Q: What surface of the target does the binder cover? The target is a KTSC domain-containing protein from Bacillota, possibly just one domain of it, and the binder is a nanobody.

Target: MNPVRSSHLKAVGYDEESRTMRVEFHNGIYLYFDVPRTVYEGLLRAPSKGRFHAARIKYKYRYQKDTEVYSLIS

Starting binder: QVQLAESGGGLVQPGGSLRLSCSASGGINRFPITGWYRQAPGKQRELVASILSFSNPITNYADSVKGRFTISRDNVEKRVYLEMNNLKPEDTAVYYCNAQYSDDNYWGQGTQVTVSS

A: It covers a set of strands, their adjoining loops and a helical stretch near the C-terminus. The target's Leu31, Phe33, Val69 and Tyr70 offer hydrophobic surface, with charged residues such as Arg22, Asp34 and Arg62 nearby. Numbering is sequential along each chain, not by an antibody scheme. All structures and binding outcomes here are computed, and none is measured. Each trial edits the template, the best design so far.

Q: The first trial changes proline 32 to glycine in CDR1 and serine 102 to glycine in CDR3. What happens?

A: Predicted affinity falls sharply. In the template, Pro32 rests on the target's Thr20 and Ser102 on its Phe33, but the variant cannot be placed reliably. Glycines remove side chains and loosen loops, and either edit could be responsible.

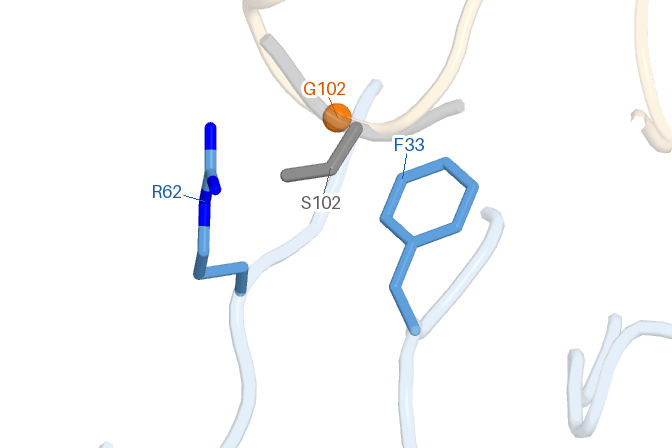
Serine 102 to glycine near the target's Phe33 and Arg62, with the old side chain gray, the new one orange and target residues blue. The close-ups each come from a single predicted structure, whose polar contacts are dashed; some don't hold up in repeat predictions, and the text doesn't count them.

Q: What about serine 50 to alanine, in CDR2?

A: The modelled interaction is essentially unchanged, so the template stays. Alanine meets the target's Tyr70 as serine does, suggesting that the hydroxyl adds little here.

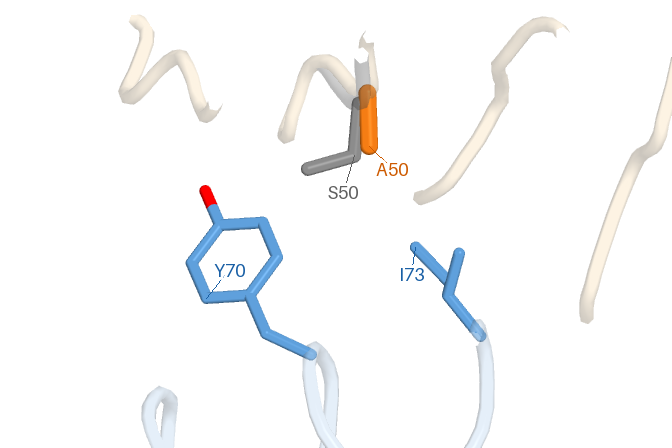
Serine 50 to alanine, with the target's Tyr70 and Ile73.

Q: And leucine 52 to tryptophan in CDR2, with aspartate 103 to tyrosine in CDR3?

A: Predicted affinity rises greatly, and this becomes the template. Leu52 lies against the target's Leu31, whereas the broad tryptophan ring also reaches Arg22, Asp66, Val69 and Tyr70, hydrogen bonding to the last. Position 103 trades a salt bridge with the target's Arg62 for contact with Gln64, Glu68 and Leu72, including a hydrogen bond to Glu68. Both rings plausibly cover surface the smaller residues miss, but they arrive together and the binder shifts, so the credit cannot be divided.

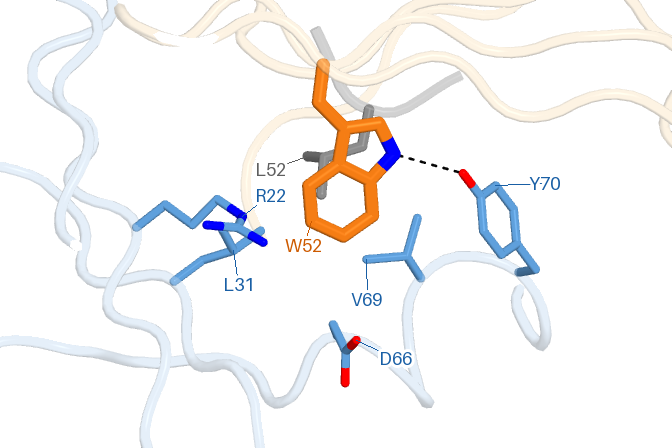
Leucine 52 to tryptophan, with the target's Arg22, Leu31, Asp66, Val69 and Tyr70.

Q: How does serine 55 to glycine in CDR2 fare, with tyrosine 101 to methionine in CDR3?

A: The modelled interaction gets much weaker, with no dependable binding position. In the template, Ser55 hydrogen bonds to the backbone of the target's Tyr14, while Tyr101 touches the target's Phe33 and bonds to Asp34. Methionine cannot replace that hydroxyl and glycine may slacken CDR2, but the effects are not separated.

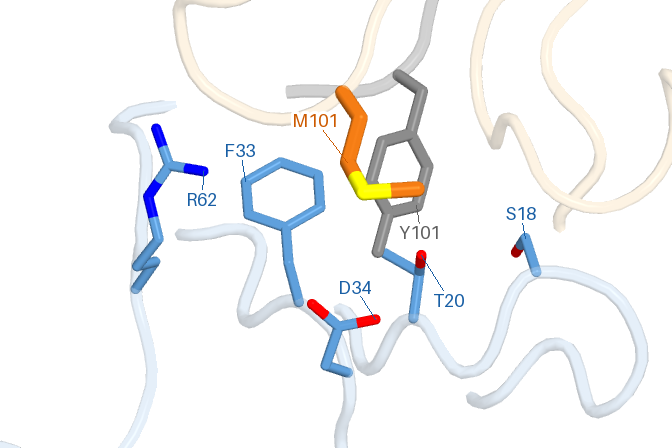
Tyrosine 101 to methionine, with the target's Ser18, Thr20, Phe33, Asp34 and Arg62.

Q: What does phenylalanine 31 to isoleucine do in CDR1?

A: It scores far below the template in the predictions, and its placement is uncertain. The binder's Phe31 only grazes the target's Ser18, so contacts don't explain this. The ring may support the loop's shape.

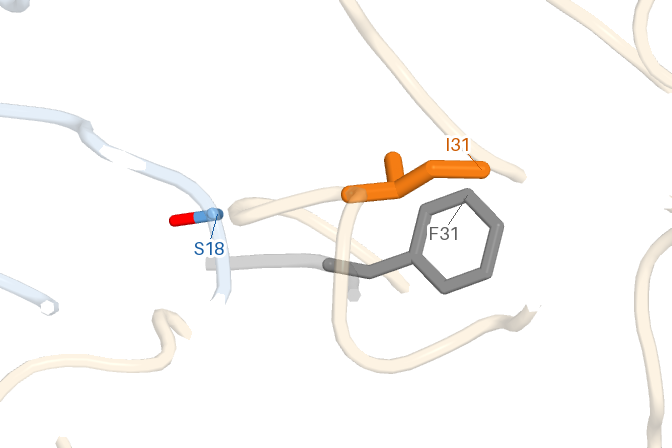
Phenylalanine 31 to isoleucine, beside the target's Ser18.

Q: And isoleucine 33 to alanine, in the same loop?

A: Predicted affinity drops steeply, and no reliable complex emerges. The binder's Ile33 sits against the target's Val69, and a methyl group is probably too short to preserve that hydrophobic fit.

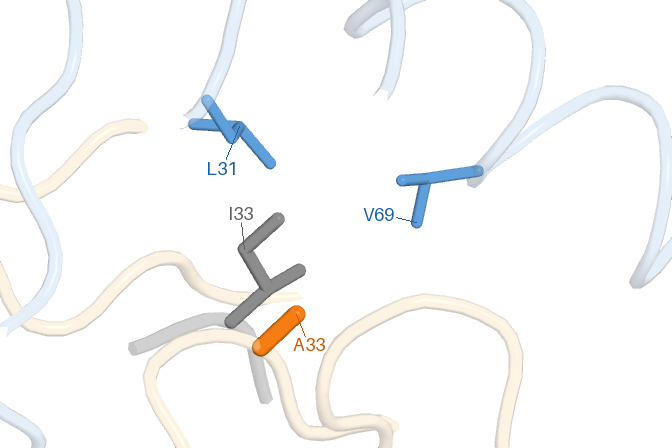
Isoleucine 33 to alanine, with the target's Leu31 and Val69.

Q: What comes of proline 32 to alanine, with isoleucine 58 to methionine in CDR2?

A: The modelled interaction gets weaker. Pro32 touches the target's Ser18 and Thr20, while alanine touches Asp15 and Thr20. Ile58 leans on the target's Arg22, which methionine only brushes, and the binder's Asn60 loses a hydrogen bond to the target's Tyr70. Both replacements are more flexible, and either might loosen the fit.

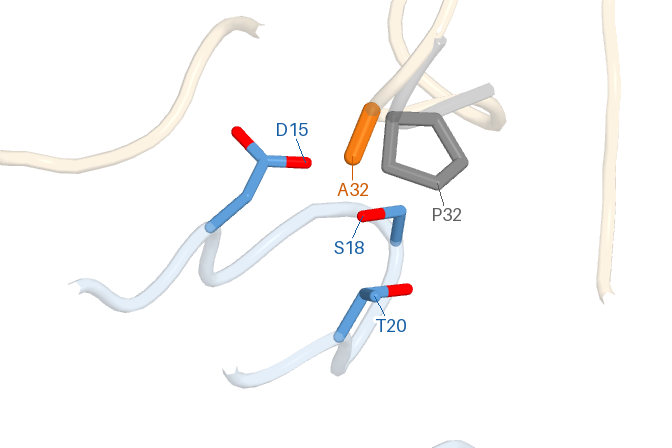
Proline 32 to alanine, with the target's Asp15, Ser18 and Thr20.

Q: What if the edit is tyrosine 103 to serine?

A: Predicted affinity falls a long way. Tyrosine spans the target's Gln64, Glu68 and Leu72, while serine scarcely reaches Gln64 and loses the bond to Glu68. A hydroxyl alone seems insufficient without the ring to carry it to the helix.

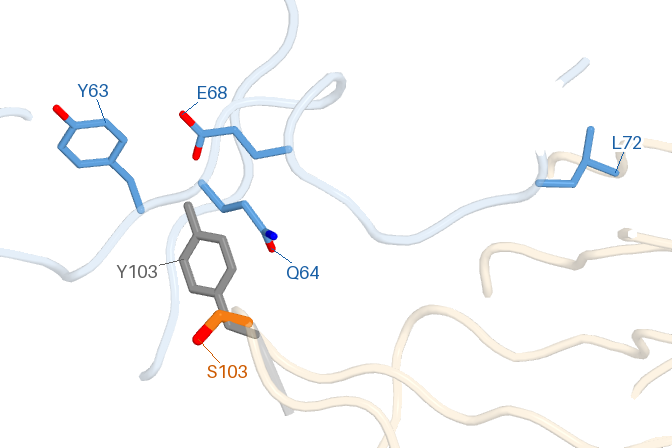
Tyrosine 103 to serine, with the target's Tyr63, Gln64, Glu68 and Leu72.

Q: And serine 102 to tyrosine?

A: The modelled interaction gets much stronger, and the edit is carried forward. Serine touches the target's Phe33 and hydrogen bonds to Arg62. Tyrosine lies against both, and its backbone bonds to the target's Gln64. An aromatic face suits a phenyl ring and arginine's long, flat-tipped side chain, which may explain the gain. Elsewhere, the binder's framework Arg73 gains a salt bridge with the target's Asp15, while the binder's Ser50 and Leu47 leave the target's Tyr70.

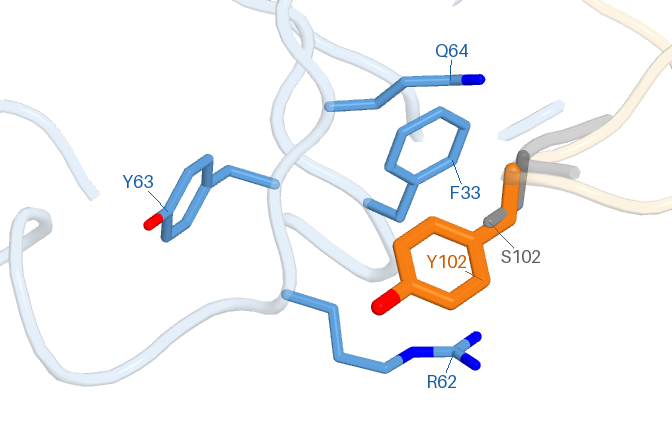
Serine 102 to tyrosine, with the target's Phe33, Arg62, Tyr63 and Gln64.

Q: How does tryptophan 52 to asparagine compare?

A: In the predictions it scores well below the template, by a large margin. Tryptophan covers the target's Leu31, Asp66 and Val69, whereas asparagine just skims Arg22. The binder shifts, and its Ser55 loses the bonds to the target's Tyr14. A small polar group apparently cannot fill this partly hydrophobic site.

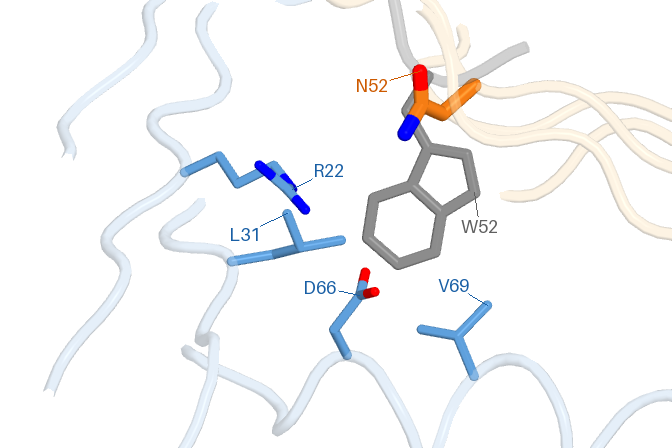
Tryptophan 52 to asparagine, with the target's Arg22, Leu31, Asp66 and Val69.

Q: What about tyrosine 101 to phenylalanine, with tyrosine 103 to arginine?

A: Predicted affinity falls. Phe101 still meets the target's Phe33 but lacks the hydroxyl that bonds to Asp34. Arg103 forms a salt bridge with the target's Glu68 and touches Leu72, giving up Gln64. The new charge pair seems not to repay the losses, though neither edit is isolated.

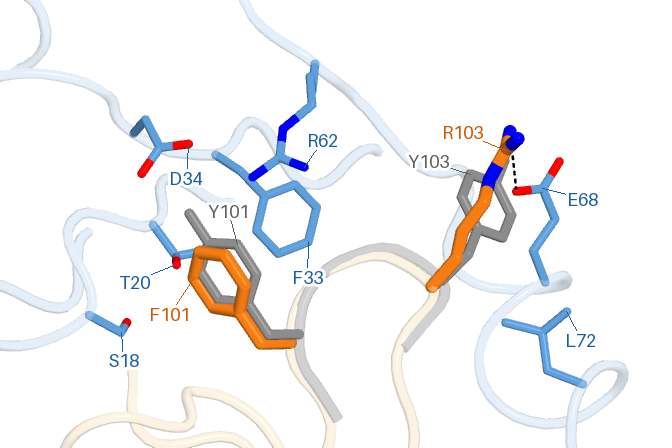
Tyrosine 101 to phenylalanine and tyrosine 103 to arginine, with target residues including Phe33, Asp34, Glu68 and Leu72.

Q: And serine 55 to proline, with tyrosine 103 to serine?

A: The modelled interaction weakens greatly, and the binder shifts. Proline, which has neither a backbone NH nor a hydroxyl, loses the bonds to the target's Tyr14 and only grazes Met1. Ser103 again falls short of the target's Glu68. That edit is costly by itself in an earlier trial, so proline's share is unclear.

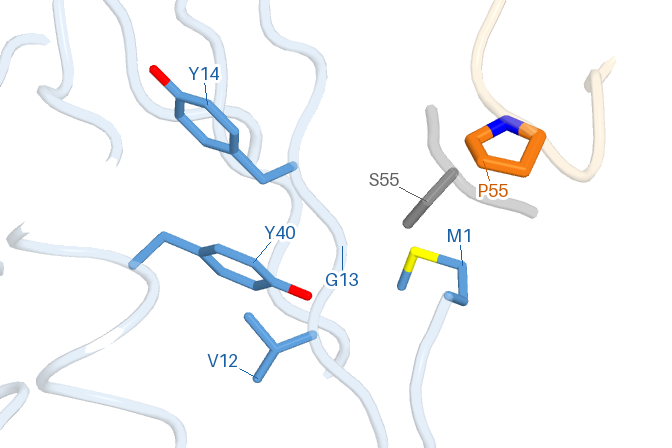
Serine 55 to proline, with the target's Met1, Val12, Gly13, Tyr14 and Tyr40.

Q: What follows from glutamine 100 to valine and tyrosine 101 to arginine, both in CDR3?

A: Predicted affinity rises, and both edits join the template. Gln100 touches the target's Tyr70 and bonds to its backbone, while valine makes a hydrophobic contact with Ile73 instead. Arg101 stays against the target's Phe33, replaces tyrosine's hydrogen bond to Asp34 with a salt bridge, and bonds to Thr20 and the Ser18 backbone. These gains may outweigh the nearby positive charge of the target's Arg62, but the valine could contribute too.

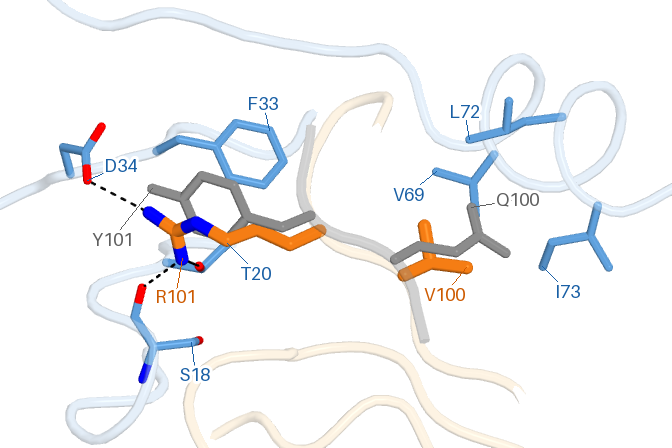
Glutamine 100 to valine and tyrosine 101 to arginine, with target residues including Ser18, Thr20, Phe33, Asp34 and Ile73.

Q: In CDR1, what about asparagine 29 to glycine with proline 32 to lysine?

A: The variant scores far below the template computationally, without a trustworthy position on the target. In the template, Asn29 touches the target's Glu17, and Pro32 fits against Ser18 and Thr20. Lysine may crowd that spot, or either edit may make the loop too mobile.

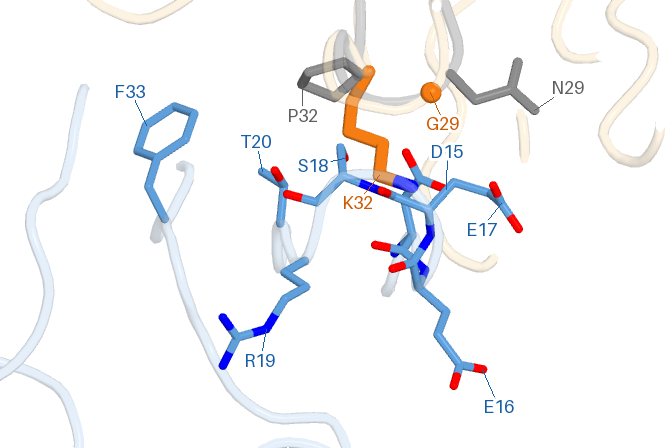
Asparagine 29 to glycine and proline 32 to lysine, laid onto the template's pose, with the target's Asp15 through Thr20 and Phe33.

Q: And tryptophan 52 to histidine, with asparagine 98 to phenylalanine at the base of CDR3?

A: Predicted affinity is much lower. Tryptophan presses on the target's Leu31, Asp66, Val69 and Tyr70, while histidine makes only glancing contact with Arg22, Asp66 and Tyr70. Phe98 settles against the target's Ile73, which asparagine hardly reaches. Too small a ring at 52 would fit the earlier result there, although Phe98 may share the blame.

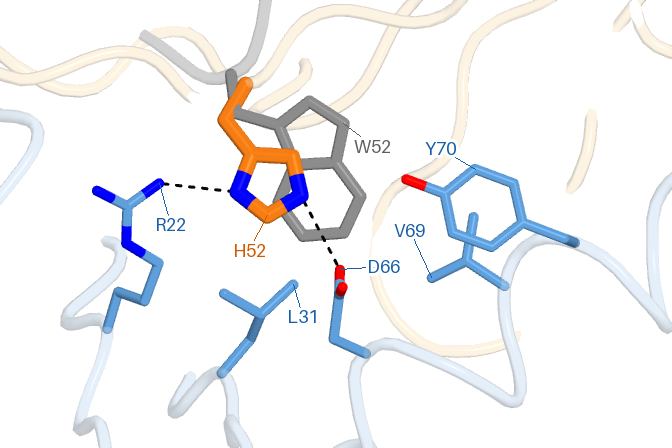
Tryptophan 52 to histidine, with the target's Arg22, Leu31, Asp66, Val69 and Tyr70.

Q: How about serine 55 to alanine, with asparagine 98 to glycine?

A: The modelled interaction gets far weaker, and the binding position becomes uncertain. Alanine removes a hydroxyl where Ser55 bonds to the backbone of the target's Tyr14. Asn98 only brushes the target's Ile73, but glycine there might unsettle CDR3. Either explanation is possible.

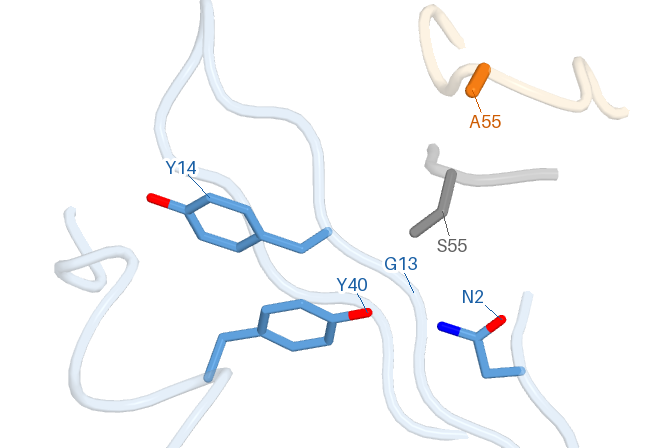
Serine 55 to alanine, with the target's Asn2, Gly13, Tyr14 and Tyr40.

Q: What does arginine 30 to leucine in CDR1 do, with asparagine 98 to isoleucine?

A: Predicted affinity falls markedly. Both residues at 30 only skim the target's Glu17 and Ser18, and Ile98 gains contact with its Ile73, so the local contacts explain little. Losing a positive charge near Glu17 may matter, as may the binder's Arg101 losing its bond to the target's Thr20.

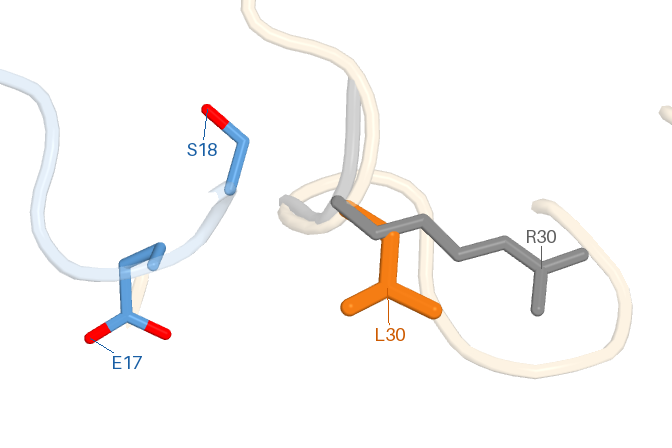
Arginine 30 to leucine, with the target's Glu17 and Ser18.

Q: And isoleucine 33 to aspartate?

A: The modelled interaction is much weaker, with no reliable placement. A short, charged side chain replaces the isoleucine that meets the target's Val69. Together with the alanine result, this suggests a need for hydrophobic bulk.

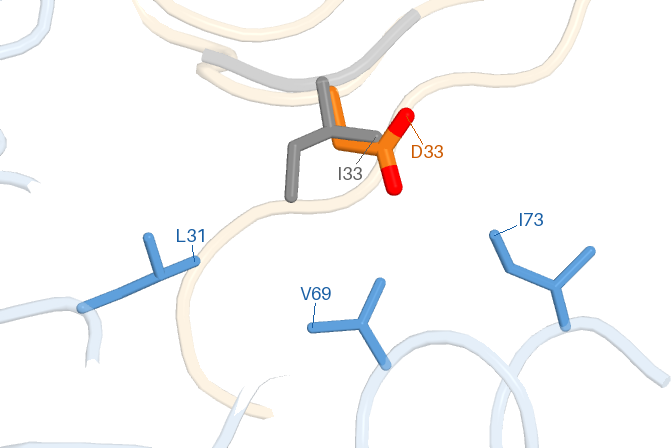
Isoleucine 33 to aspartate, laid onto the template's pose, with the target's Leu31, Val69 and Ile73.

Q: What about arginine 101 to lysine?

A: Predicted affinity holds about level, and the template keeps arginine. Lysine retains the salt bridge with the target's Asp34, the Phe33 contact and the bond to the Ser18 backbone. It loses the Thr20 bond but also avoids the close approach to the target's Arg62, and these changes may cancel.

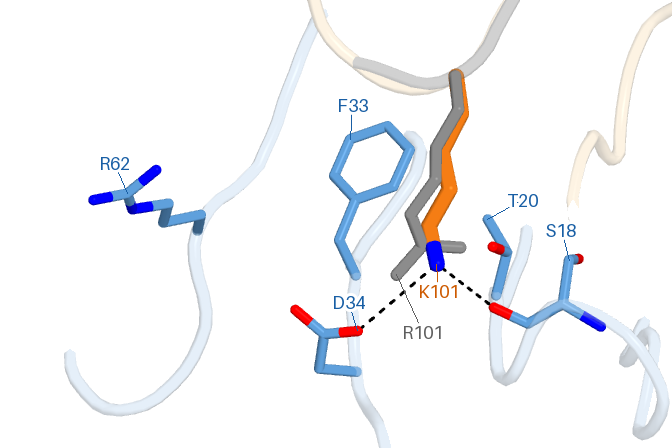
Arginine 101 to lysine, with the target's Ser18, Thr20, Phe33, Asp34 and Arg62.

Q: Which design is best overall?

A: The one carrying leucine 52 to tryptophan, glutamine 100 to valine, tyrosine 101 to arginine, serine 102 to tyrosine and aspartate 103 to tyrosine. Its predicted affinity is far above the starting binder's, and its interface is modelled with confidence.

Final binder: QVQLAESGGGLVQPGGSLRLSCSASGGINRFPITGWYRQAPGKQRELVASIWSFSNPITNYADSVKGRFTISRDNVEKRVYLEMNNLKPEDTAVYYCNAVRYYDNYWGQGTQVTVSS

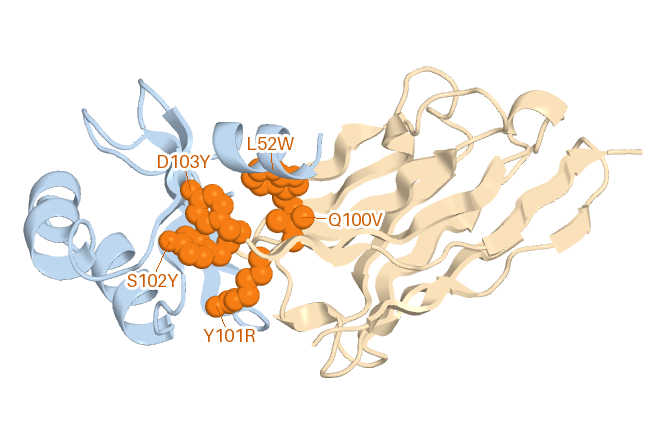
The whole final complex, with the target pale blue, the binder pale orange and side chains that differ from the start as orange spheres.

Q: So what does this target want from a binder?

A: The predictions favor large aromatics at three binder positions: tryptophan at 52 over the target's Leu31, Val69 and Tyr70, tyrosine at 102 against its Phe33 and Arg62, and tyrosine at 103 reaching its Gln64 and Glu68. Single edits support each choice. They also favor keeping the binder's Ile33 against the target's Val69, and its Phe31, perhaps for loop shape. At 101, arginine or lysine pairs with the target's Asp34, alongside a valine at 100 that meets the target's Ile73, though the benefits of these two positions are not separated.

The binder's Phe54 lies broadly across the target's strands, but no trial edits it. Pro32, Ser55 and Asn98 of the binder look worth keeping, with the caveat that they only ever change in pairs with other residues, while position 50 accepts alanine on the starting design. The predictions disfavor small polar residues at 52 and 103 and a small or charged residue at 33, and every variant that adds a glycine to a binding loop also fares poorly.